Biochemist: The target is a DUF4174 domain-containing protein from Vibrionaceae, possibly just one domain of it: MCRLPLLALIAFSASVASYPAYEPSWTHRSILYFAPSEDEYVRQFLYETLTNECALKERDVVTLVMTHDGFTEPSWLKLEFDVAKLAKIYRIDEEEHTAILIGKDGEEKYRWGKETDWSFINELIDSMPMRQREMRLQGSPCSI

The starting binder is a nanobody, numbered sequentially rather than by an antibody scheme: EVQLVESGGGLVQAGGSLRLSCVASGIFNDGKVFAWYRQPPGNERDWVATILGSRTKYADSVKGRFTVSRDNAKNTLYLQMNSLEPEDTATYYCWDFNENIWGQGTLVTVSS

A model of the two together, with the target as the first chain:
Amino acid sequence: MCRLPLLALIAFSASVASYPAYEPSWTHRSILYFAPSEDEYVRQFLYETLTNECALKERDVVTLVMTHDGFTEPSWLKLEFDVAKLAKIYRIDEEEHTAILIGKDGEEKYRWGKETDWSFINELIDSMPMRQREMRLQGSPCSI
Amino acid sequence: EVQLVESGGGLVQAGGSLRLSCVASGIFNDGKVFAWYRQPPGNERDWVATILGSRTKYADSVKGRFTVSRDNAKNTLYLQMNSLEPEDTATYYCWDFNENIWGQGTLVTVSS
Repeated sequence: MCRLPLLALIAFSASVASYPAYEPSWTHRSILYFAPSEDEYVRQFLYETLTNECALKERDVVTLVMTHDGFTEPSWLKLEFDVAKLAKIYRIDEEEHTAILIGKDGEEKYRWGKETDWSFINELIDSMPMRQREMRLQGSPCSI
Repeated sequence: EVQLVESGGGLVQAGGSLRLSCVASGIFNDGKVFAWYRQPPGNERDWVATILGSRTKYADSVKGRFTVSRDNAKNTLYLQMNSLEPEDTATYYCWDFNENIWGQGTLVTVSS
């Protein structure tokens, strides 16, 4: 019974990892990374998501990259979402790099700039009541 | 159950300093995450600083001027504000990230 007024958009269950702006996912957290273009900071962020993959998966974090000039990772993101509308919803300055952590409840929890402190983000997620319950049930196998 | 009470706001001249306090009743956990936000008159609430244990993060607009800290023995969160500017005029709120609980706010007015 986790229906929001915006539930009319729940047609694509297989790719539903998208979207957090309007609807709680209850299955994943999201990092939305906004940038002006696919520059060295975007490429560094994408590389870091690979090196932090175990920690991200353990915390049910999906990462979405969007640039003002039309790059997205994953590439299907721009087919499912209006990137300009998302940037407006989150009050993104299109000339800056902005990253946003969205909880399983669909709410923005934290935002930061172009460089990601992964240990801080992981600790922040681990402080959340729902995450602490998850750790009691499944442990923390990617603590290394 | 948990309450946050801010204090230390007031009128200060530009270039001055002010220290805000936020006393938490009943929260004693080192793993708790707290933040300071501010709401300028007629504007939306803006993030100022976050503290997780001893680690701190700051908005670019206050970096180098403001310092967030905590005293676990007193269940108190602090915001030291230096080199204050008229643009820092706002109601300042402390926020318990984990419980999503806000304090009542304390007004800071910076005169030129």

Where does it sit?

Structural biologist: Against a target helix carrying hydrophobic Phe120 and Leu124, with acidic Asp117 and Glu123 nearby and a strand bearing Lys109 and Tyr110. The binder's CDR loops cover this patch, while its framework reaches target Arg91. All structures and binding effects here are computed, not observed.

Biochemist: Take the binder variant Val33Tyr/Phe97Leu/Asn98Asp. Is predicted binding up, down or flat?

Structural biologist: Down. At baseline, Val33 in CDR1 and Phe97 in CDR3 both lean on target Leu124, and Asn98 hydrogen-bonds to the backbone of target Ser127. The variant has no reliable placement, so its contacts are unknown, though tyrosine may crowd valine's space.

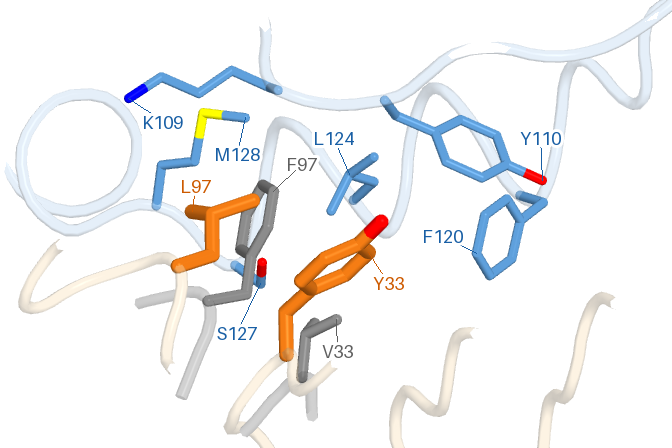
Phe97Leu and Val33Tyr near target Lys109, Leu124 and Met128, with old side chains gray, new ones orange and target residues blue. Dashes in these pictures mark polar contacts in a single prediction; the discussion ignores those that don't recur across predictions.

Biochemist: Does Leu52Pro/Phe97Leu hurt predicted binding?

Structural biologist: Yes, it does. Leu52 in CDR2 rests against target Phe120, Glu123 and Leu124. Proline offers less reach and constrains the backbone, which may explain why no convincing complex emerges, but position 97 changes too.

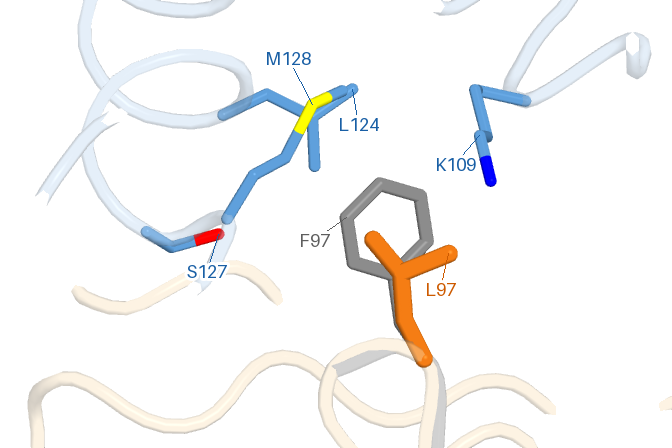
Phe97Leu overlaid on the earlier design's pose, near target Lys109, Leu124 and Met128.

Biochemist: Does Gly31Lys/Phe97Trp favour or disfavour binding in the model?

Structural biologist: It disfavours it. Gly31 in CDR1 only grazes target Ser127, while Phe97 lies against target Lys109, Leu124 and Met128. Both substitutions add bulk, perhaps too much, and the binding geometry becomes uncertain.

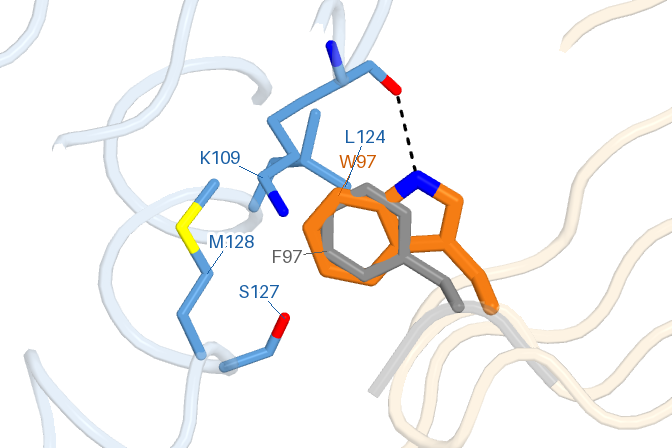
Phe97Trp beside target Lys109, Leu124, Ser127 and Met128.

Biochemist: Would Thr50Phe/Phe97Tyr/Asn98Asp be expected to mature affinity?

Structural biologist: No, predicted affinity erodes, with no dependable pose. Thr50 in CDR2 brushes target Tyr110 and Phe120, where another ring might not fit. Aspartate also lacks asparagine's amide hydrogen-bond donor, possibly costing the link to target Ser127.

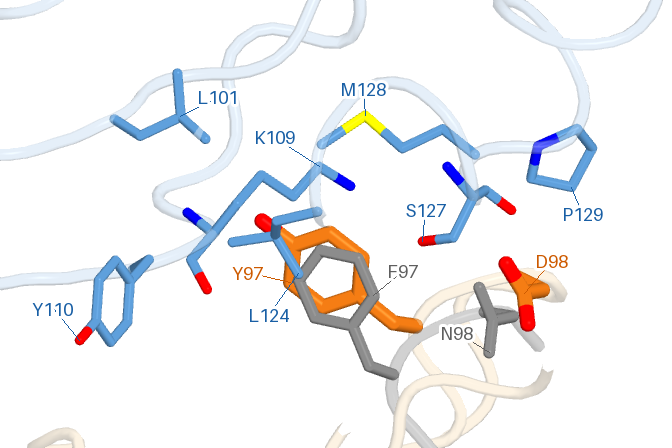
Phe97Tyr and Asn98Asp near target Lys109, Leu124, Ser127 and Met128.

Biochemist: I need at least the baseline's predicted binding. Does Arg55Leu/Lys57Glu/Asn98Met clear that bar?

Structural biologist: No, it falls short and cannot be placed reliably. In CDR2, Arg55 forms salt bridges with target Asp117 and Glu123, and Lys57 with Asp117. Removing one positive charge and reversing the other probably suits this acidic patch poorly.

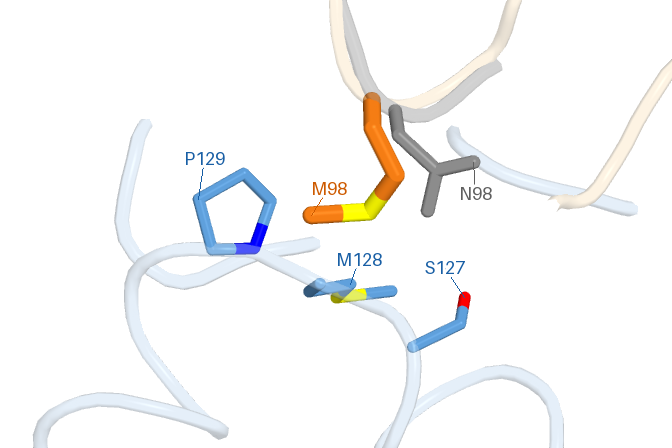
Asn98Met overlaid on the earlier design's pose, near target Ser127, Met128 and Pro129.

Biochemist: Up, down or flat for Arg55Ser/Phe97Tyr?

Structural biologist: Predicted binding is down, and the pose is unresolved. Besides pairing charges, Arg55 hydrogen-bonds to target Ser119 and lies against Phe120. Serine seems too short for all that, while Tyr97 brings a hydroxyl to largely hydrophobic surroundings.

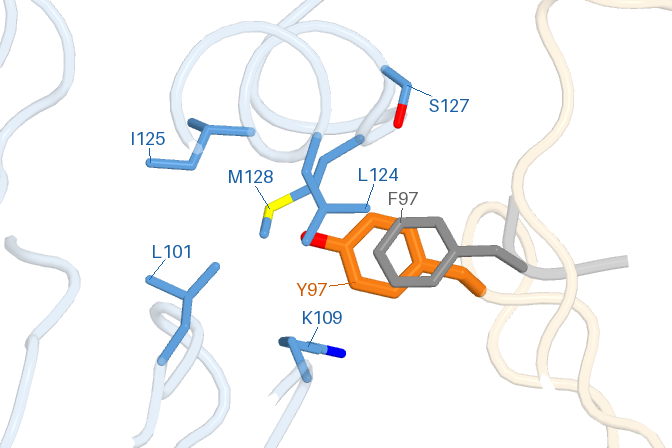
Phe97Tyr near target Lys109, Leu124 and Met128.

Biochemist: Is Thr50Val/Leu52His/Phe97Val expected to hurt binding?

Structural biologist: Yes, modelled binding suffers. Valine keeps Thr50's shape but shrinks position 97, and histidine puts a polar ring where Leu52 meets target Phe120 and Leu124. Without a trustworthy structure, I cannot apportion the loss.

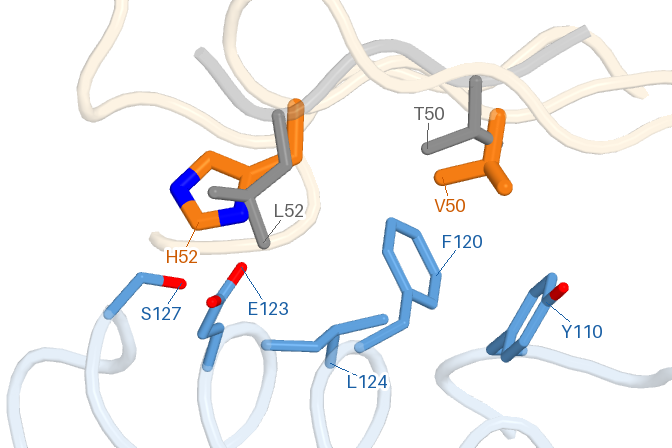
Leu52His and Thr50Val near target Tyr110, Phe120, Glu123 and Leu124.

Biochemist: Comment on whether Val33Pro/Leu52Asp/Asn98Arg favours binding.

Structural biologist: It is predicted to disfavour it, and finds no clear fit. Both Val33 and Leu52 normally cover target Leu124. Aspartate would put a negative charge against that hydrophobic surface and beside target Glu123, a plausible double penalty.

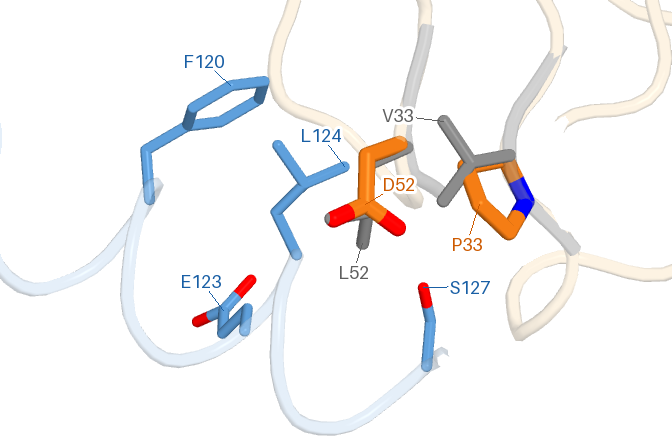
Leu52Asp and Val33Pro overlaid on the earlier design's pose, near target Phe120, Glu123 and Leu124.

Biochemist: Would Gly53Arg/Asn100Ser count as affinity-maturing?

Structural biologist: Yes, predicted affinity improves, and this becomes the baseline. Gly53 in CDR2 has no stable contact, whereas Arg53 forms a salt bridge with target Glu123. In CDR3, Ser100 gives up asparagine's marginal touch on target Glu107. The new charge pair is the likelier cause, though the substitutions come together.

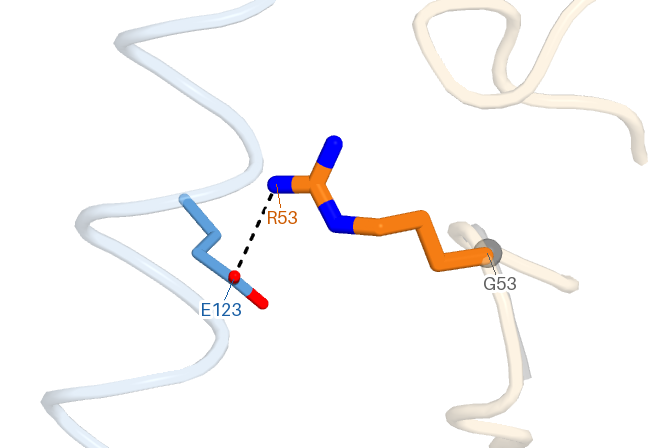
Gly53Arg beside target Glu123.

Biochemist: Does Leu52His/Phe97Leu at least match that baseline?

Structural biologist: No, the prediction falls far short, without a credible pose. Leu97 remains hydrophobic, but His52 again brings polarity to target Phe120 and Leu124. Keeping Arg53 is apparently not enough to compensate.

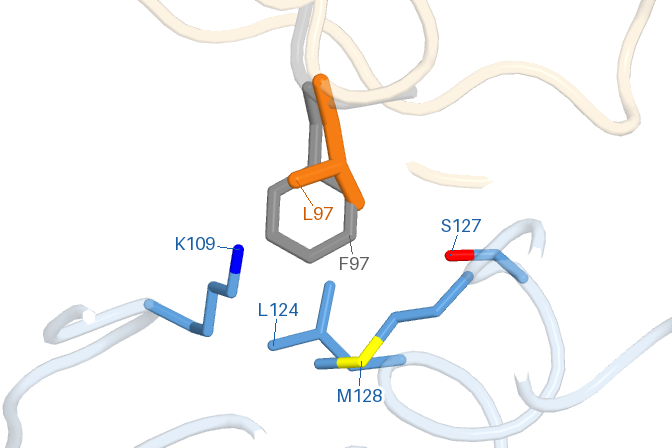
Phe97Leu overlaid on the earlier design's pose, beside target Lys109, Leu124 and Met128.

Biochemist: Which way does Arg55Ser/Lys57Met/Asn98Lys move predicted binding?

Structural biologist: Sharply down, with no settled orientation. Methionine might mimic Lys57's packing against target Phe120, but neither it nor serine can form a salt bridge with target Asp117. Lys98 adds its charge on another loop, by target Ser127, so is unlikely to stand in.

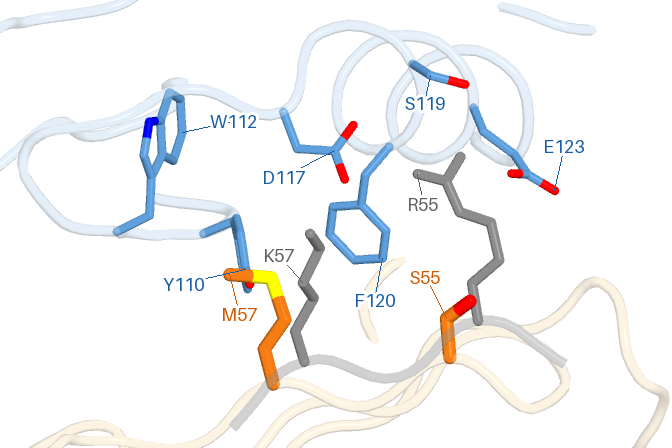
Lys57Met and Arg55Ser near target Asp117, Ser119, Phe120 and Glu123.

Biochemist: Does Leu52Phe/Arg55Lys hurt binding in the model?

Structural biologist: Yes, badly, although both substitutions are conservative. Phenylalanine may be too bulky against the target helix, and lysine lacks the branched head that lets arginine engage target Asp117, Ser119 and Glu123 together. The pose is too uncertain to check either idea.

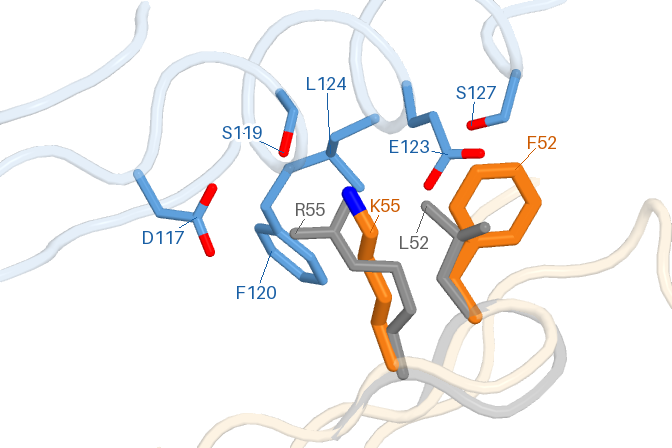
Arg55Lys and Leu52Phe overlaid on the earlier design's pose, near target Asp117, Phe120, Glu123 and Leu124.

Biochemist: Is Leu52Asn/Arg55Thr/Phe97Leu favourable or unfavourable for binding?

Structural biologist: It is predicted to be strongly unfavourable, with no reliable complex. Asparagine is roughly leucine's size but polar, and threonine is short and neutral. Two of the binder's contacts with target Phe120 probably weaken at once, along with the charge pairing.

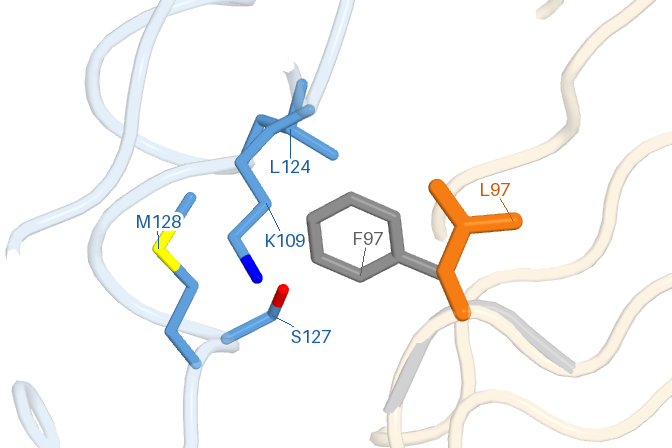
Phe97Leu overlaid on the earlier design's pose, near target Leu124, Ser127 and Met128.

Biochemist: Would you expect Asn29Ala/Thr56Val/Asn98Gln to mature affinity?

Structural biologist: Yes, the predicted gain is large, and all three carry forward. Positions 29 in CDR1 and 56 in CDR2 make no lasting target contact before or after. Gln98, one carbon longer than asparagine, trades the hydrogen bond to target Ser127 for packing against Pro129. That may help, but hardly explains so large a gain.

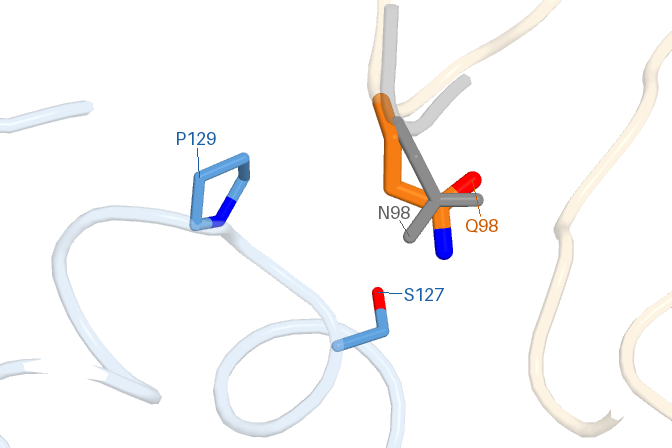
Asn98Gln beside target Ser127 and Pro129.

Biochemist: Does Leu52Val/Phe97Tyr clear the bar that baseline sets?

Structural biologist: No, it is predicted to miss widely, and its placement is unclear. Valine is hydrophobic but may be too short to span target Phe120, Glu123 and Leu124 as leucine does. Tyr97's extra hydroxyl could also contribute.

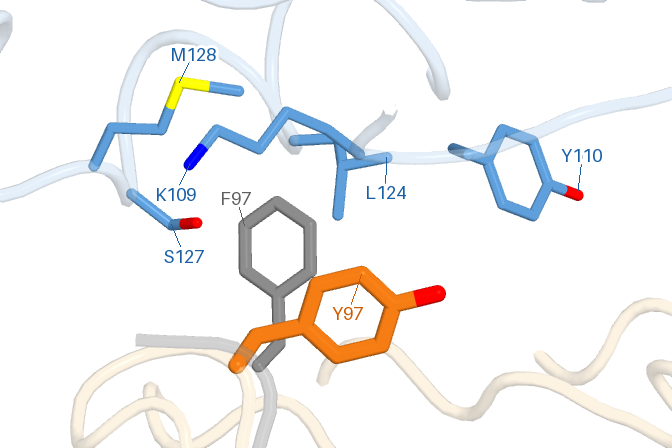
Phe97Tyr overlaid on the earlier design's pose, near target Lys109, Leu124 and Met128.

Biochemist: Is Leu52Pro/Arg55Tyr up, down or flat?

Structural biologist: Far down in the prediction, with no firm pose. Tyrosine could conceivably lie against target Phe120, but cannot replace Arg55's salt bridge with target Asp117. Proline probably sacrifices Leu52's packing as well.

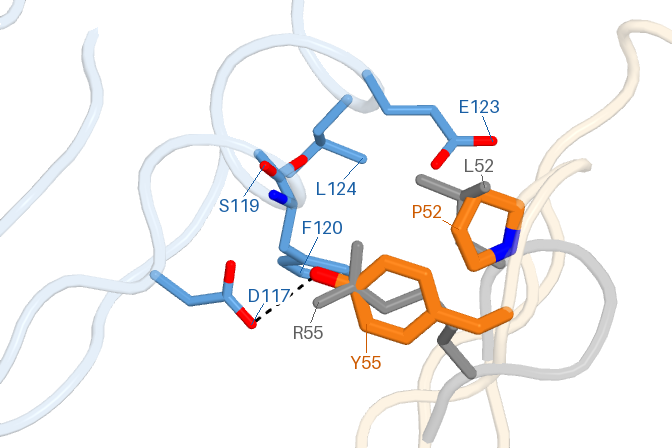
Arg55Tyr and Leu52Pro near target Asp117, Ser119, Phe120 and Leu124.

Biochemist: Does Ser54Asp/Phe97Val hurt predicted binding?

Structural biologist: No, it helps greatly, and both are kept. Position 54 in CDR2 has no consistent target contact either way. Val97 only skims target Lys109 and Met128 and loses phenylalanine's contact with Leu124. However, binder Trp95 now packs against target Glu107, binder Ser100 hydrogen-bonds to that glutamate, and binder Gln98 reaches target Met128. Perhaps the smaller side chain lets CDR3 settle closer. Val97 also appeared in a weaker variant, with Thr50Val/Leu52His, so its effect may depend on context.

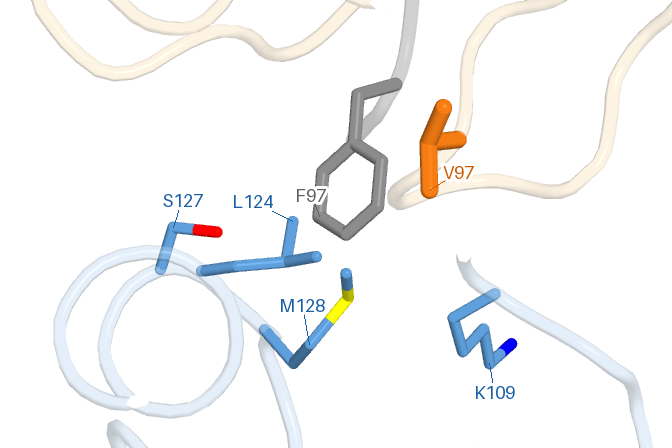
Phe97Val near target Lys109, Leu124, Ser127 and Met128.

Biochemist: Which design is best overall?

Structural biologist: That last one, carrying Asn29Ala/Gly53Arg/Ser54Asp/Thr56Val/Phe97Val/Asn98Gln/Asn100Ser. It is predicted to bind far better than the start, with a confidently modelled interface: EVQLVESGGGLVQAGGSLRLSCVASGIFADGKVFAWYRQPPGNERDWVATILRDRVKYADSVKGRFTVSRDNAKNTLYLQMNSLEPEDTATYYCWDVQESIWGQGTLVTVSS

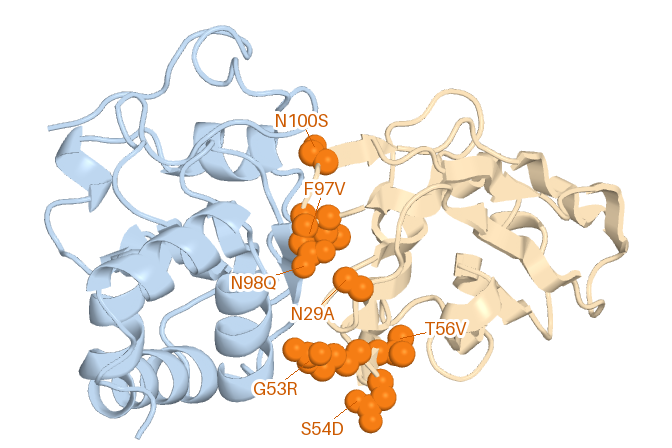
The whole final complex, with the target pale blue, the binder pale orange and side chains that differ from the start as orange spheres.

Biochemist: So what does this target want from a binder?

Structural biologist: The predictions favour a hydrophobic centre bordered by positive charge. Binder Leu52 and Val33 cover the target helix around Leu124, while Arg53, Arg55 and Lys57 pair with target Glu123 and Asp117. Binder Trp47 and Thr50 rest on target Tyr110, and framework Glu44 and Asp46 pair with target Arg91.

In CDR3, the favoured combination is a small Val97, Trp95 and Ser100 against target Glu107, and Gln98, which in the final model hydrogen-bonds to target Ser127 and packs against Met128 and Pro129.

The predictions argue against replacing binder Leu52 or Arg55, even conservatively, removing Lys57's charge, or putting tyrosine or tryptophan at 97. Every variant doing so fares worse, though no substitution appears alone, so each individual role remains an inference.